# Nanobody design against 4-hydroxy-4-methyl-2-oxoglutarate aldolase

The target was 4-hydroxy-4-methyl-2-oxoglutarate aldolase from unclassified Gammaproteobacteria.

Target sequence: MNTPDLSDKYPDKDFLLDFQSYSRIKSMHGQVSTVFCPDDNSLVREMLSEDGQQKILFVDGVKSENVALLGDNLVELAKENNWRGIIVNGRIRDAEIISKMDIAVFALGTCPRKSNKNNSGKKDIELLVDELTIKPNDWIYADINGILLSDSELEI

Starting nanobody, numbered sequentially: QVQLQESGGGLVQAGGSLRLSCAASGRIIDKYNHGWFRQAPGTEREFVAAIFPSGGPTYYADSVKGRFTISIDKAKNTVYLQMNSLKPEDTAVYYCAAFTIDNRRMQIQYWGQGTQVTVSS

Folding the sequences together gives this model.
């Protein structure tokens, strides 16, 4: 069941828009882990280095256009460590390499500049994205139509 | 009843700085999330910045990122907005707000009365 079908079945669920799919995997769903990381992907690497337990990492870069928060090396790390996929509220790089990879990657766009490495940000916190909150272990349903948010697992 | 009072507005030249203060009555600093909004003539009130308490994340509108900083002084029961590198486009009435999250959305519980900021070119 895709996100339009889920929205029809659960018409009160909130959603995020403008995310694009950058890998071979065009859809995913699962529970989310969160990281807040303005222009610094140190904590993204730290989280992706741990066992992902088939969860989705939601990376909140606050829509920054200054740097990329994810490149091909971190996507490979996510695949190695059992992450289901990654959503970046911001920009990525190495899109030509990521486009061939078998793990879901969603982002707002691309940027060639690498991020800072100063260990700034916060892991495992409630995020505010487009005036909506996303909590650790919320359920996310993502495809090329959008990202649907739920406090609990939906029947698909 | 909670009341919020802004201060620190005024006239400033482009490139200058101002610090807005929002004094809260009662002990609401830890009970609520806090933010700043602004409204220019002929526009809707728009989001500027938010801070989640207990050292939580800060959020900014794209138009003010890197120039504005929101902070809290719990001992003084006060929320601040430090505004640097001001532009004429920042001219507005600035409102502080105390809010909760309900159904994933900001729900403003209290508004301040507003303070005028005017940035001349």
């Amino acid at each position: 069941m895709n996100t339009p079908d889920l929205s029809d079945k659960y018409p009160d669920k909130d959603f995020l828009l403008d995310f694009q799919s950058y890998s071979r995997i065009k859809s995913m769903h699962g529970q989310v882990s969160t990281v807040f990381c303005p222009d610094d992907n140190s904590l993204v690497r730290e989280m992706l280095s741990e066992d992902g337990q088939q969860k989705i990492l939601f990376v909140d870069g606050v829509k920054s256009e200054n740097v990329a928060l994810l490149g091909d090396n971190l996507v490979e790390l996510a695949k190695e460590n059992n992450w289901r996929g990654i959503i970046v509220n911001g920009r990525i790089r190495d899109a030509e390499i990521i486009s061939k990879m078998d793990i879901a990657v969603f982002a707002l766009g691309t940027c060639p500049r690498k991020s800072n490495k100063n260990n700034s940000g916060k892991k495992d916190i409630e995020l505010l994205v487009d005036e909506l909150t996303i909590k650790p272990n919320d359920w996310i349903y993502a495809d090329i139509n959008g990202i649907l948010l739920s406090d609990s697992e939906l029947e698909i | 009843q909670v009341q919020l009072q802004e201060s620190g507005g005024g006239l400033v030249q482009a490139g200058g700085s101002l610090r807005l203060s929002c004094a809260a009555s009662g002990r609401i600093i830890d009970k609520y999330n806090h933010g700043w909004f602004r409204q220019a003539p002929g526009t809707e009130r728009e989001f500027v910045a938010a801070i989640f308490p207990s050292g939580g994340p800060t959020y900014y509108a794209d138009s003010v990122k890197g120039r504005f900083t929101i902070s809290i002084d719990k001992a003084k029961n006060t929320v601040y907005l430090q505004m640097n590198s001001l532009k004429p486009e920042d001219t507005a009435v600035y409102y502080c707000a105390a809010f909760t999250i309900d159904n994933r959305r900001m729900q403003i519980q209290y508004w301040g009365q507003g303070t005028q900021v005017t940035v001349s070119s």

All structures and outcomes here were computed predictions about the interface, not measurements.

## The CDR3 contacts

The first candidate, R104I, replaced a CDR3 arginine that formed salt bridges with the target's Asp138 and Asp151, hydrogen-bonded to the backbone of Thr133 and Ser150, and lay against Asp14, Leu132 and Leu149. The predicted outcome was a greatly destabilized complex, and the starting design remained the baseline. The variant could not be placed reliably. Isoleucine presumably lacked the reach and polarity for this acidic site.

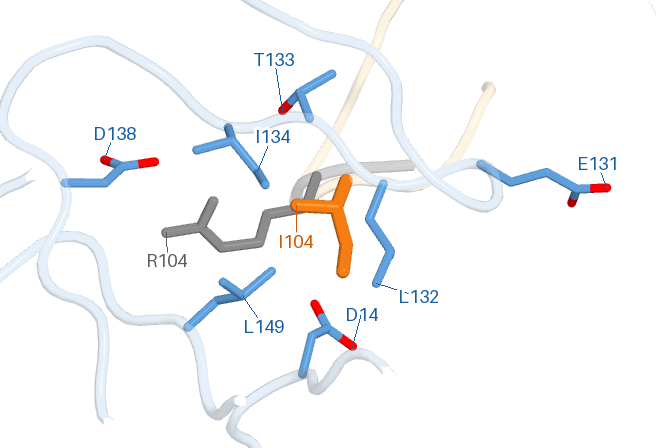
R104I laid onto the earlier pose, with the old side chain gray, the new one orange and target residues, including Asp14, Thr133 and Asp138, blue. In every panel, a dashed line is a polar contact in that particular model; a bond that most other predictions lack is treated as absent in the text.

M106I changed a CDR3 methionine that rested on target Leu128. The binder bearing it outperformed the baseline in the prediction, and the swap was kept. Ile106 only grazed target Leu128 and Glu131, so the contacts did not explain the gain.

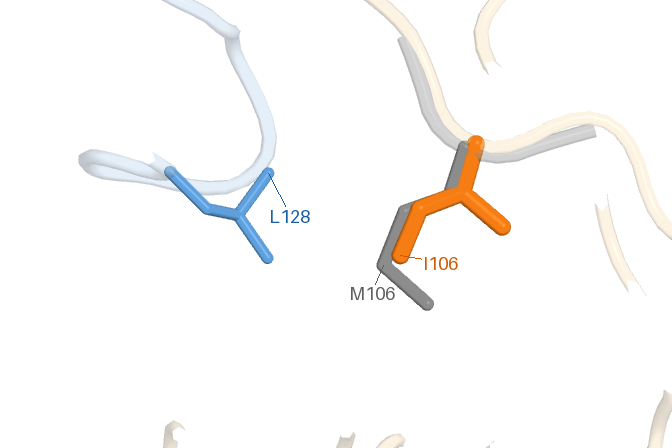
M106I beside target Leu128.

I106V trimmed one carbon from that lightly touching isoleucine. With this swap, affinity was expected to decrease, so Ile106 stayed. Valine grazed the same two residues, while binder Arg104 gained packing against target Thr133 but lost its hydrogen bond to Ser150. The smaller side chain may have let the loop shift.

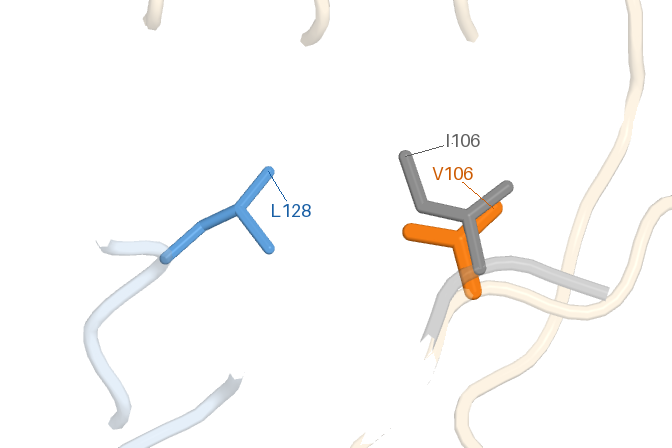
I106V beside target Leu128.

## Tyrosine 59 and the CDR3 loop

Y59I removed a CDR2 tyrosine that contacted the target's Phe36, Val62, Leu127 and Leu128 and hydrogen-bonded to the Leu128 backbone. For this candidate, modelled association was strongly disfavored relative to the baseline, and the tyrosine was retained. No dependable binding geometry emerged. Isoleucine probably could not span this hydrophobic patch, and it had no hydroxyl to offer.

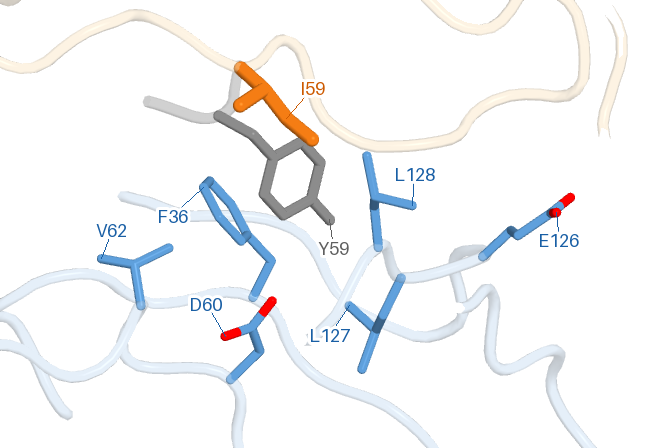
Y59I among target Phe36, Val62, Leu127 and Leu128.

I101T placed threonine in CDR3 where isoleucine had leaned on target Thr133. Computed against the baseline, the outcome was strongly positive for binding, and the swap was carried forward. Thr101 kept that contact. Binder Phe47 now met target Glu131, and binder Phe52 met target Glu126 and Leu127, although binder Arg104 lost its bond to Ser150. A smaller, polar residue may have let the two rings settle closer.

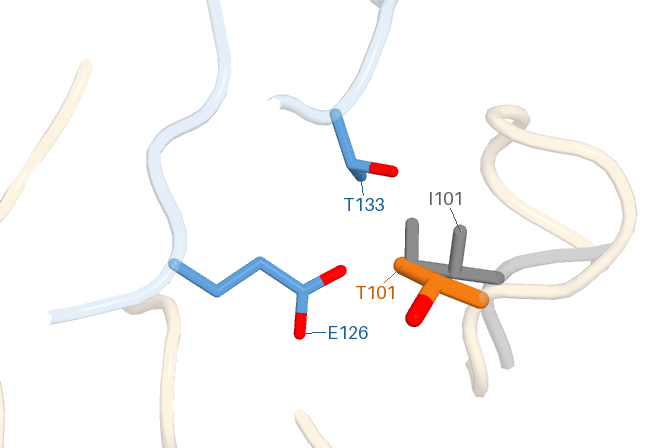
I101T with target Glu126 and Thr133.

R104K put lysine in place of the arginine that paired with target Asp138 and Asp151 and lay along Asp14, Leu132, Thr133 and Leu149. The swap sharply lowered predicted affinity and was dropped. Lysine preserved both salt bridges and hydrogen bonding to Thr133 but lost the packing, and binder Phe52 and Arg105 also shed contacts. Positive charge alone was apparently insufficient without arginine's broad, flat end.

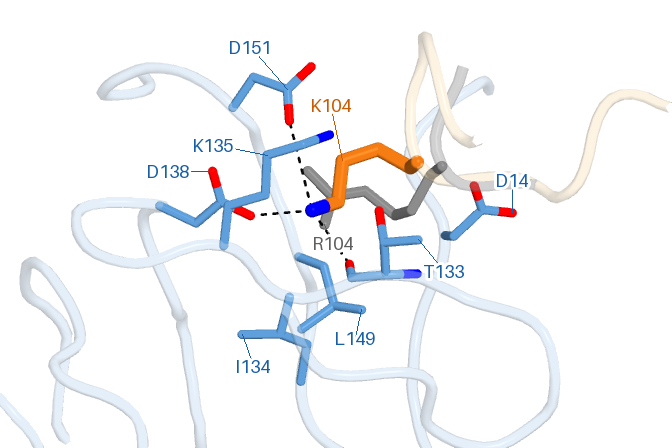
R104K with target Asp14, Thr133, Asp138, Leu149 and Asp151.

R105K altered the neighboring arginine, which formed a salt bridge with target Asp14 and touched Leu132. The predicted result was a less stable complex, so Arg105 remained. Lysine kept both interactions, leaving no clear local explanation. Farther away, binder Phe52 lost contact with target Leu127 and Thr133, while binder Tyr59 picked up Leu127.

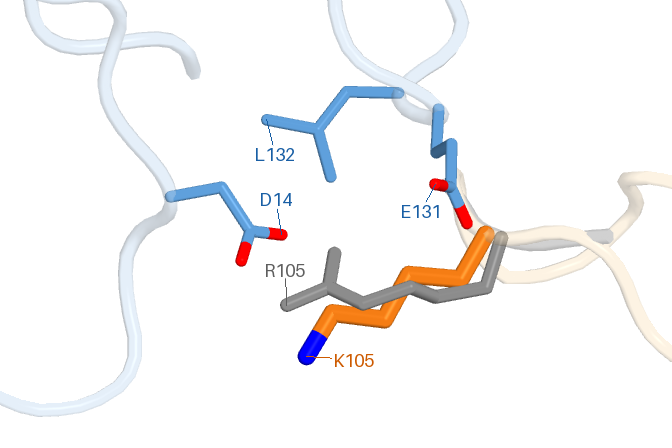
R105K with target Asp14, Glu131 and Leu132.

## CDR2 around target Phe36

T58A shortened a CDR2 threonine that only brushed target Phe36. The binder bearing it was predicted to underperform the baseline and was set aside. Alanine brushed Phe36 too, but binder Phe52 lost its packing against target Glu126, Leu127 and Thr133, suggesting an indirect cost.

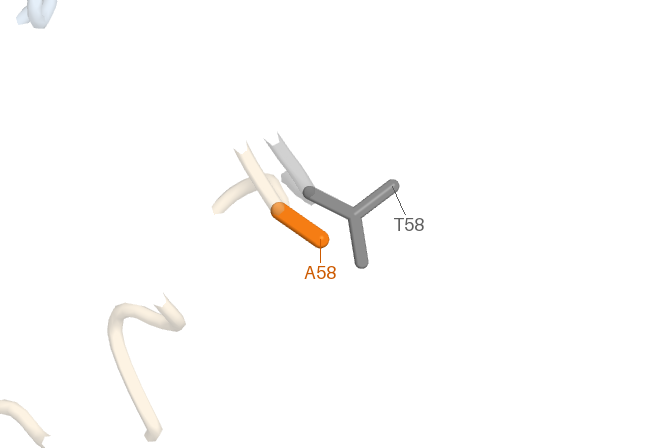
T58A, with no target residue near enough to draw.

P57N replaced a CDR2 proline seated against target Phe36 and Ile125. With asparagine there, affinity was expected to increase, and this candidate became the baseline. Asn57 kept both contacts and added a hydrogen bond to the backbone of target Glu126, while binder Tyr59 gained one to target Asp60. These bonds plausibly outweighed some packing lost by binder Phe47 and Phe52.

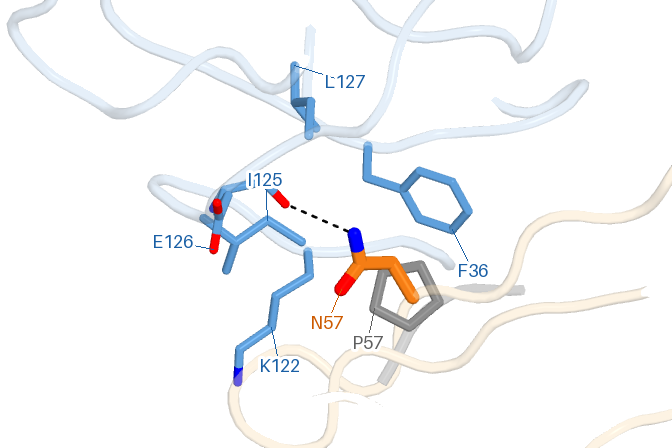
P57N with target Phe36, Ile125 and Glu126.

Y59W enlarged the tyrosine that covered the target's hydrophobic patch and now hydrogen-bonded to both Asp60 and the Leu128 backbone. Predicted association was heavily disfavored relative to the baseline, and Tyr59 stayed. Tryptophan still met target Phe36, Leu127 and Leu128 but lost Val62 and both bonds. Binder Asn57 also lost its Phe36 contact and Glu126 bond. The site seemed to need tyrosine's size and hydroxyl together.

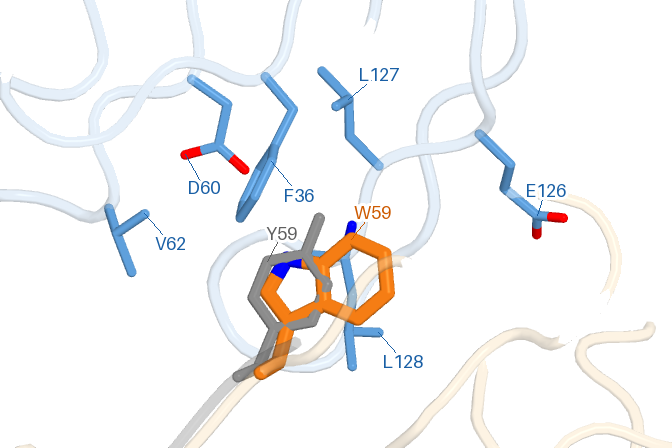
Y59W among target Phe36, Asp60, Val62 and Leu128.

T58A was tried again on the baseline containing Asn57, where the threonine still only skimmed target Phe36. The computed outcome was about flat for binding, and the swap was not adopted. Contacts were unchanged, suggesting that the earlier penalty depended on the surrounding loop.

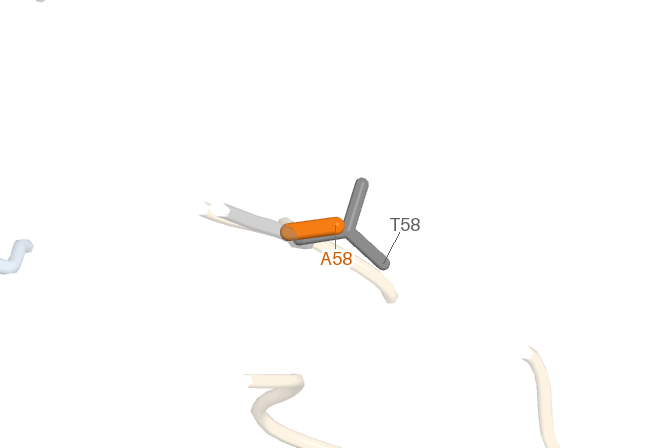
T58A in the Asn57 design, with no target residue close enough to show.

The next candidate combined F52A and T58Y. The binder's Phe52 had rested on target Glu126 and Leu128, while Thr58 scarcely reached Phe36. Together the swaps greatly lowered predicted affinity, and neither was kept. Ala52 made no lasting contact, whereas Tyr58 lay against target Phe36 and Pro38. Binder Tyr59 traded its interactions with Phe36, Asp60 and Val62 for hydrogen bonds to target Asp130. The missing ring, crowding by the new one, or both could have been responsible.

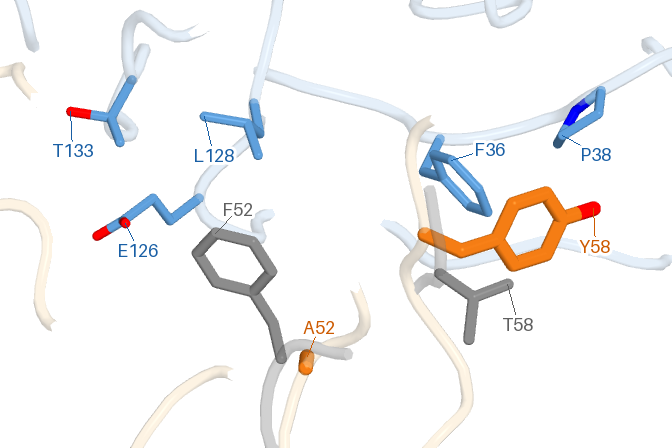
F52A and T58Y with target Phe36, Pro38, Glu126 and Leu128.

## The CDR3 base and both contact loops

Q107K and I108P together changed two CDR3 residues that had no consistent contact with the target. The pair was predicted to stabilize the complex, and both entered the baseline. Neither new residue engaged the target steadily, but binder Phe47 gained contacts with target Leu128 and Glu131, and binder Thr101 with Glu126. A change in loop shape was a plausible cause, though neither swap could be credited alone.

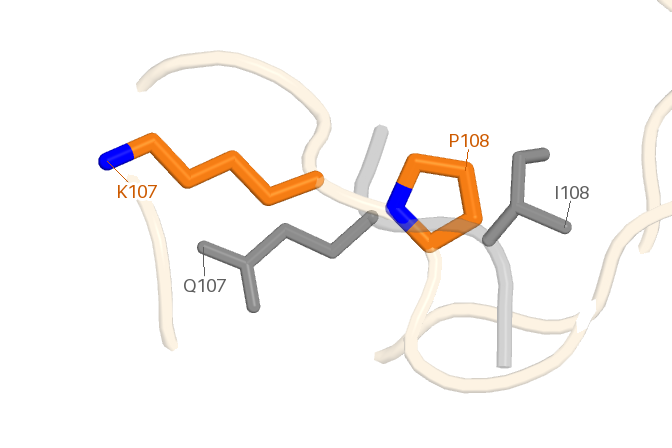
Q107K and I108P, with no target residue within drawing range.

R104Q removed the charge from the arginine that bridged target Asp138 and Asp151 and contacted Asp14, Leu132, Thr133, Leu149 and Ser150. This binder underperformed the baseline in the model, so arginine was retained. Glutamine lost both salt bridges but still lay against Asp14 and Leu149, bonded to their backbones, and kept the main-chain pairing with Thr133. That packing might explain a milder penalty than lysine's, although the baselines differed.

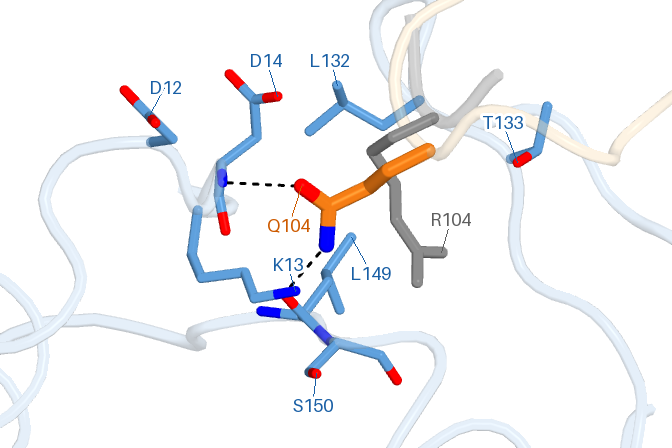
R104Q with target Asp14, Leu132, Thr133 and Leu149.

N57K and N103P changed both loops at once. Binder Asn57 had touched target Phe36 and Ile125 and bonded to Glu126, while the backbone of binder Asn103 had bonded to target Thr133. With these swaps, affinity was expected to fall steeply, and both were discarded. The prediction gave no trustworthy placement. Lysine may have fitted poorly, or proline, which lacks a backbone NH, may have disrupted CDR3's bonding or shape.

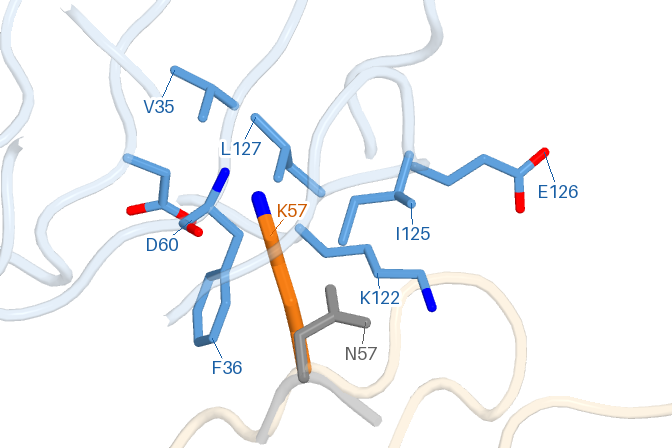
N57K laid onto the earlier pose, near target Phe36, Lys122, Ile125 and Glu126.

T58P replaced the CDR2 threonine, which now lightly touched target Phe36 and Val62. For the binder carrying it, computed association was strongly disfavored, and the baseline stood. Pro58 pressed against Phe36, but binder Phe47 lost target Leu128 and Glu131, and binder Thr101 lost a hydrogen bond to Glu126. Proline's constrained backbone may have changed how the nanobody sat.

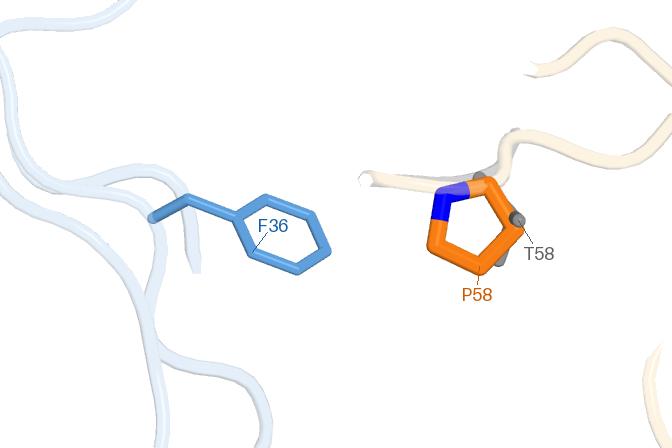
T58P beside target Phe36.

## The whole interface

The best design carried P57N, I101T, M106I, Q107K and I108P. It was predicted to bind far better than the starting nanobody, with a confidently modelled interface.

Final sequence: QVQLQESGGGLVQAGGSLRLSCAASGRIIDKYNHGWFRQAPGTEREFVAAIFPSGGNTYYADSVKGRFTISIDKAKNTVYLQMNSLKPEDTAVYYCAAFTTDNRRIKPQYWGQGTQVTVSS

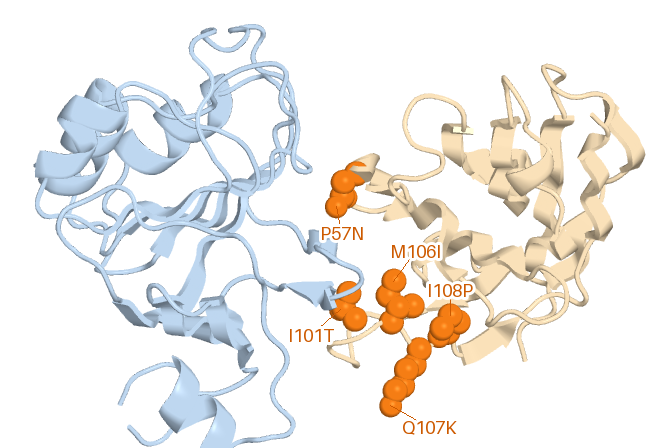
The final complex, with the target pale blue, the binder pale orange and side chains that differ from the start as orange spheres.

The predictions favored two anchors on the binder. Arg104 combined salt bridges to target Asp138 and Asp151 with packing and hydrogen bonds, and Tyr59 combined hydrophobic coverage around target Phe36 and Leu128 with a bonding hydroxyl. Around them, the preferred binder residues were a hydrogen-bonding asparagine at 57, a small polar threonine at 101, arginine at 105 and isoleucine at 106. The rings of Phe47 and Phe52 supplied further packing, and Lys107 with Pro108 appeared to help indirectly.

The predictions argued against replacing either anchor, even with a similar residue, and against lysine at 105, valine at 106 and proline at 58. Alanine at 58 offered no gain. F52A with T58Y, and N57K with N103P, were disfavored as pairs.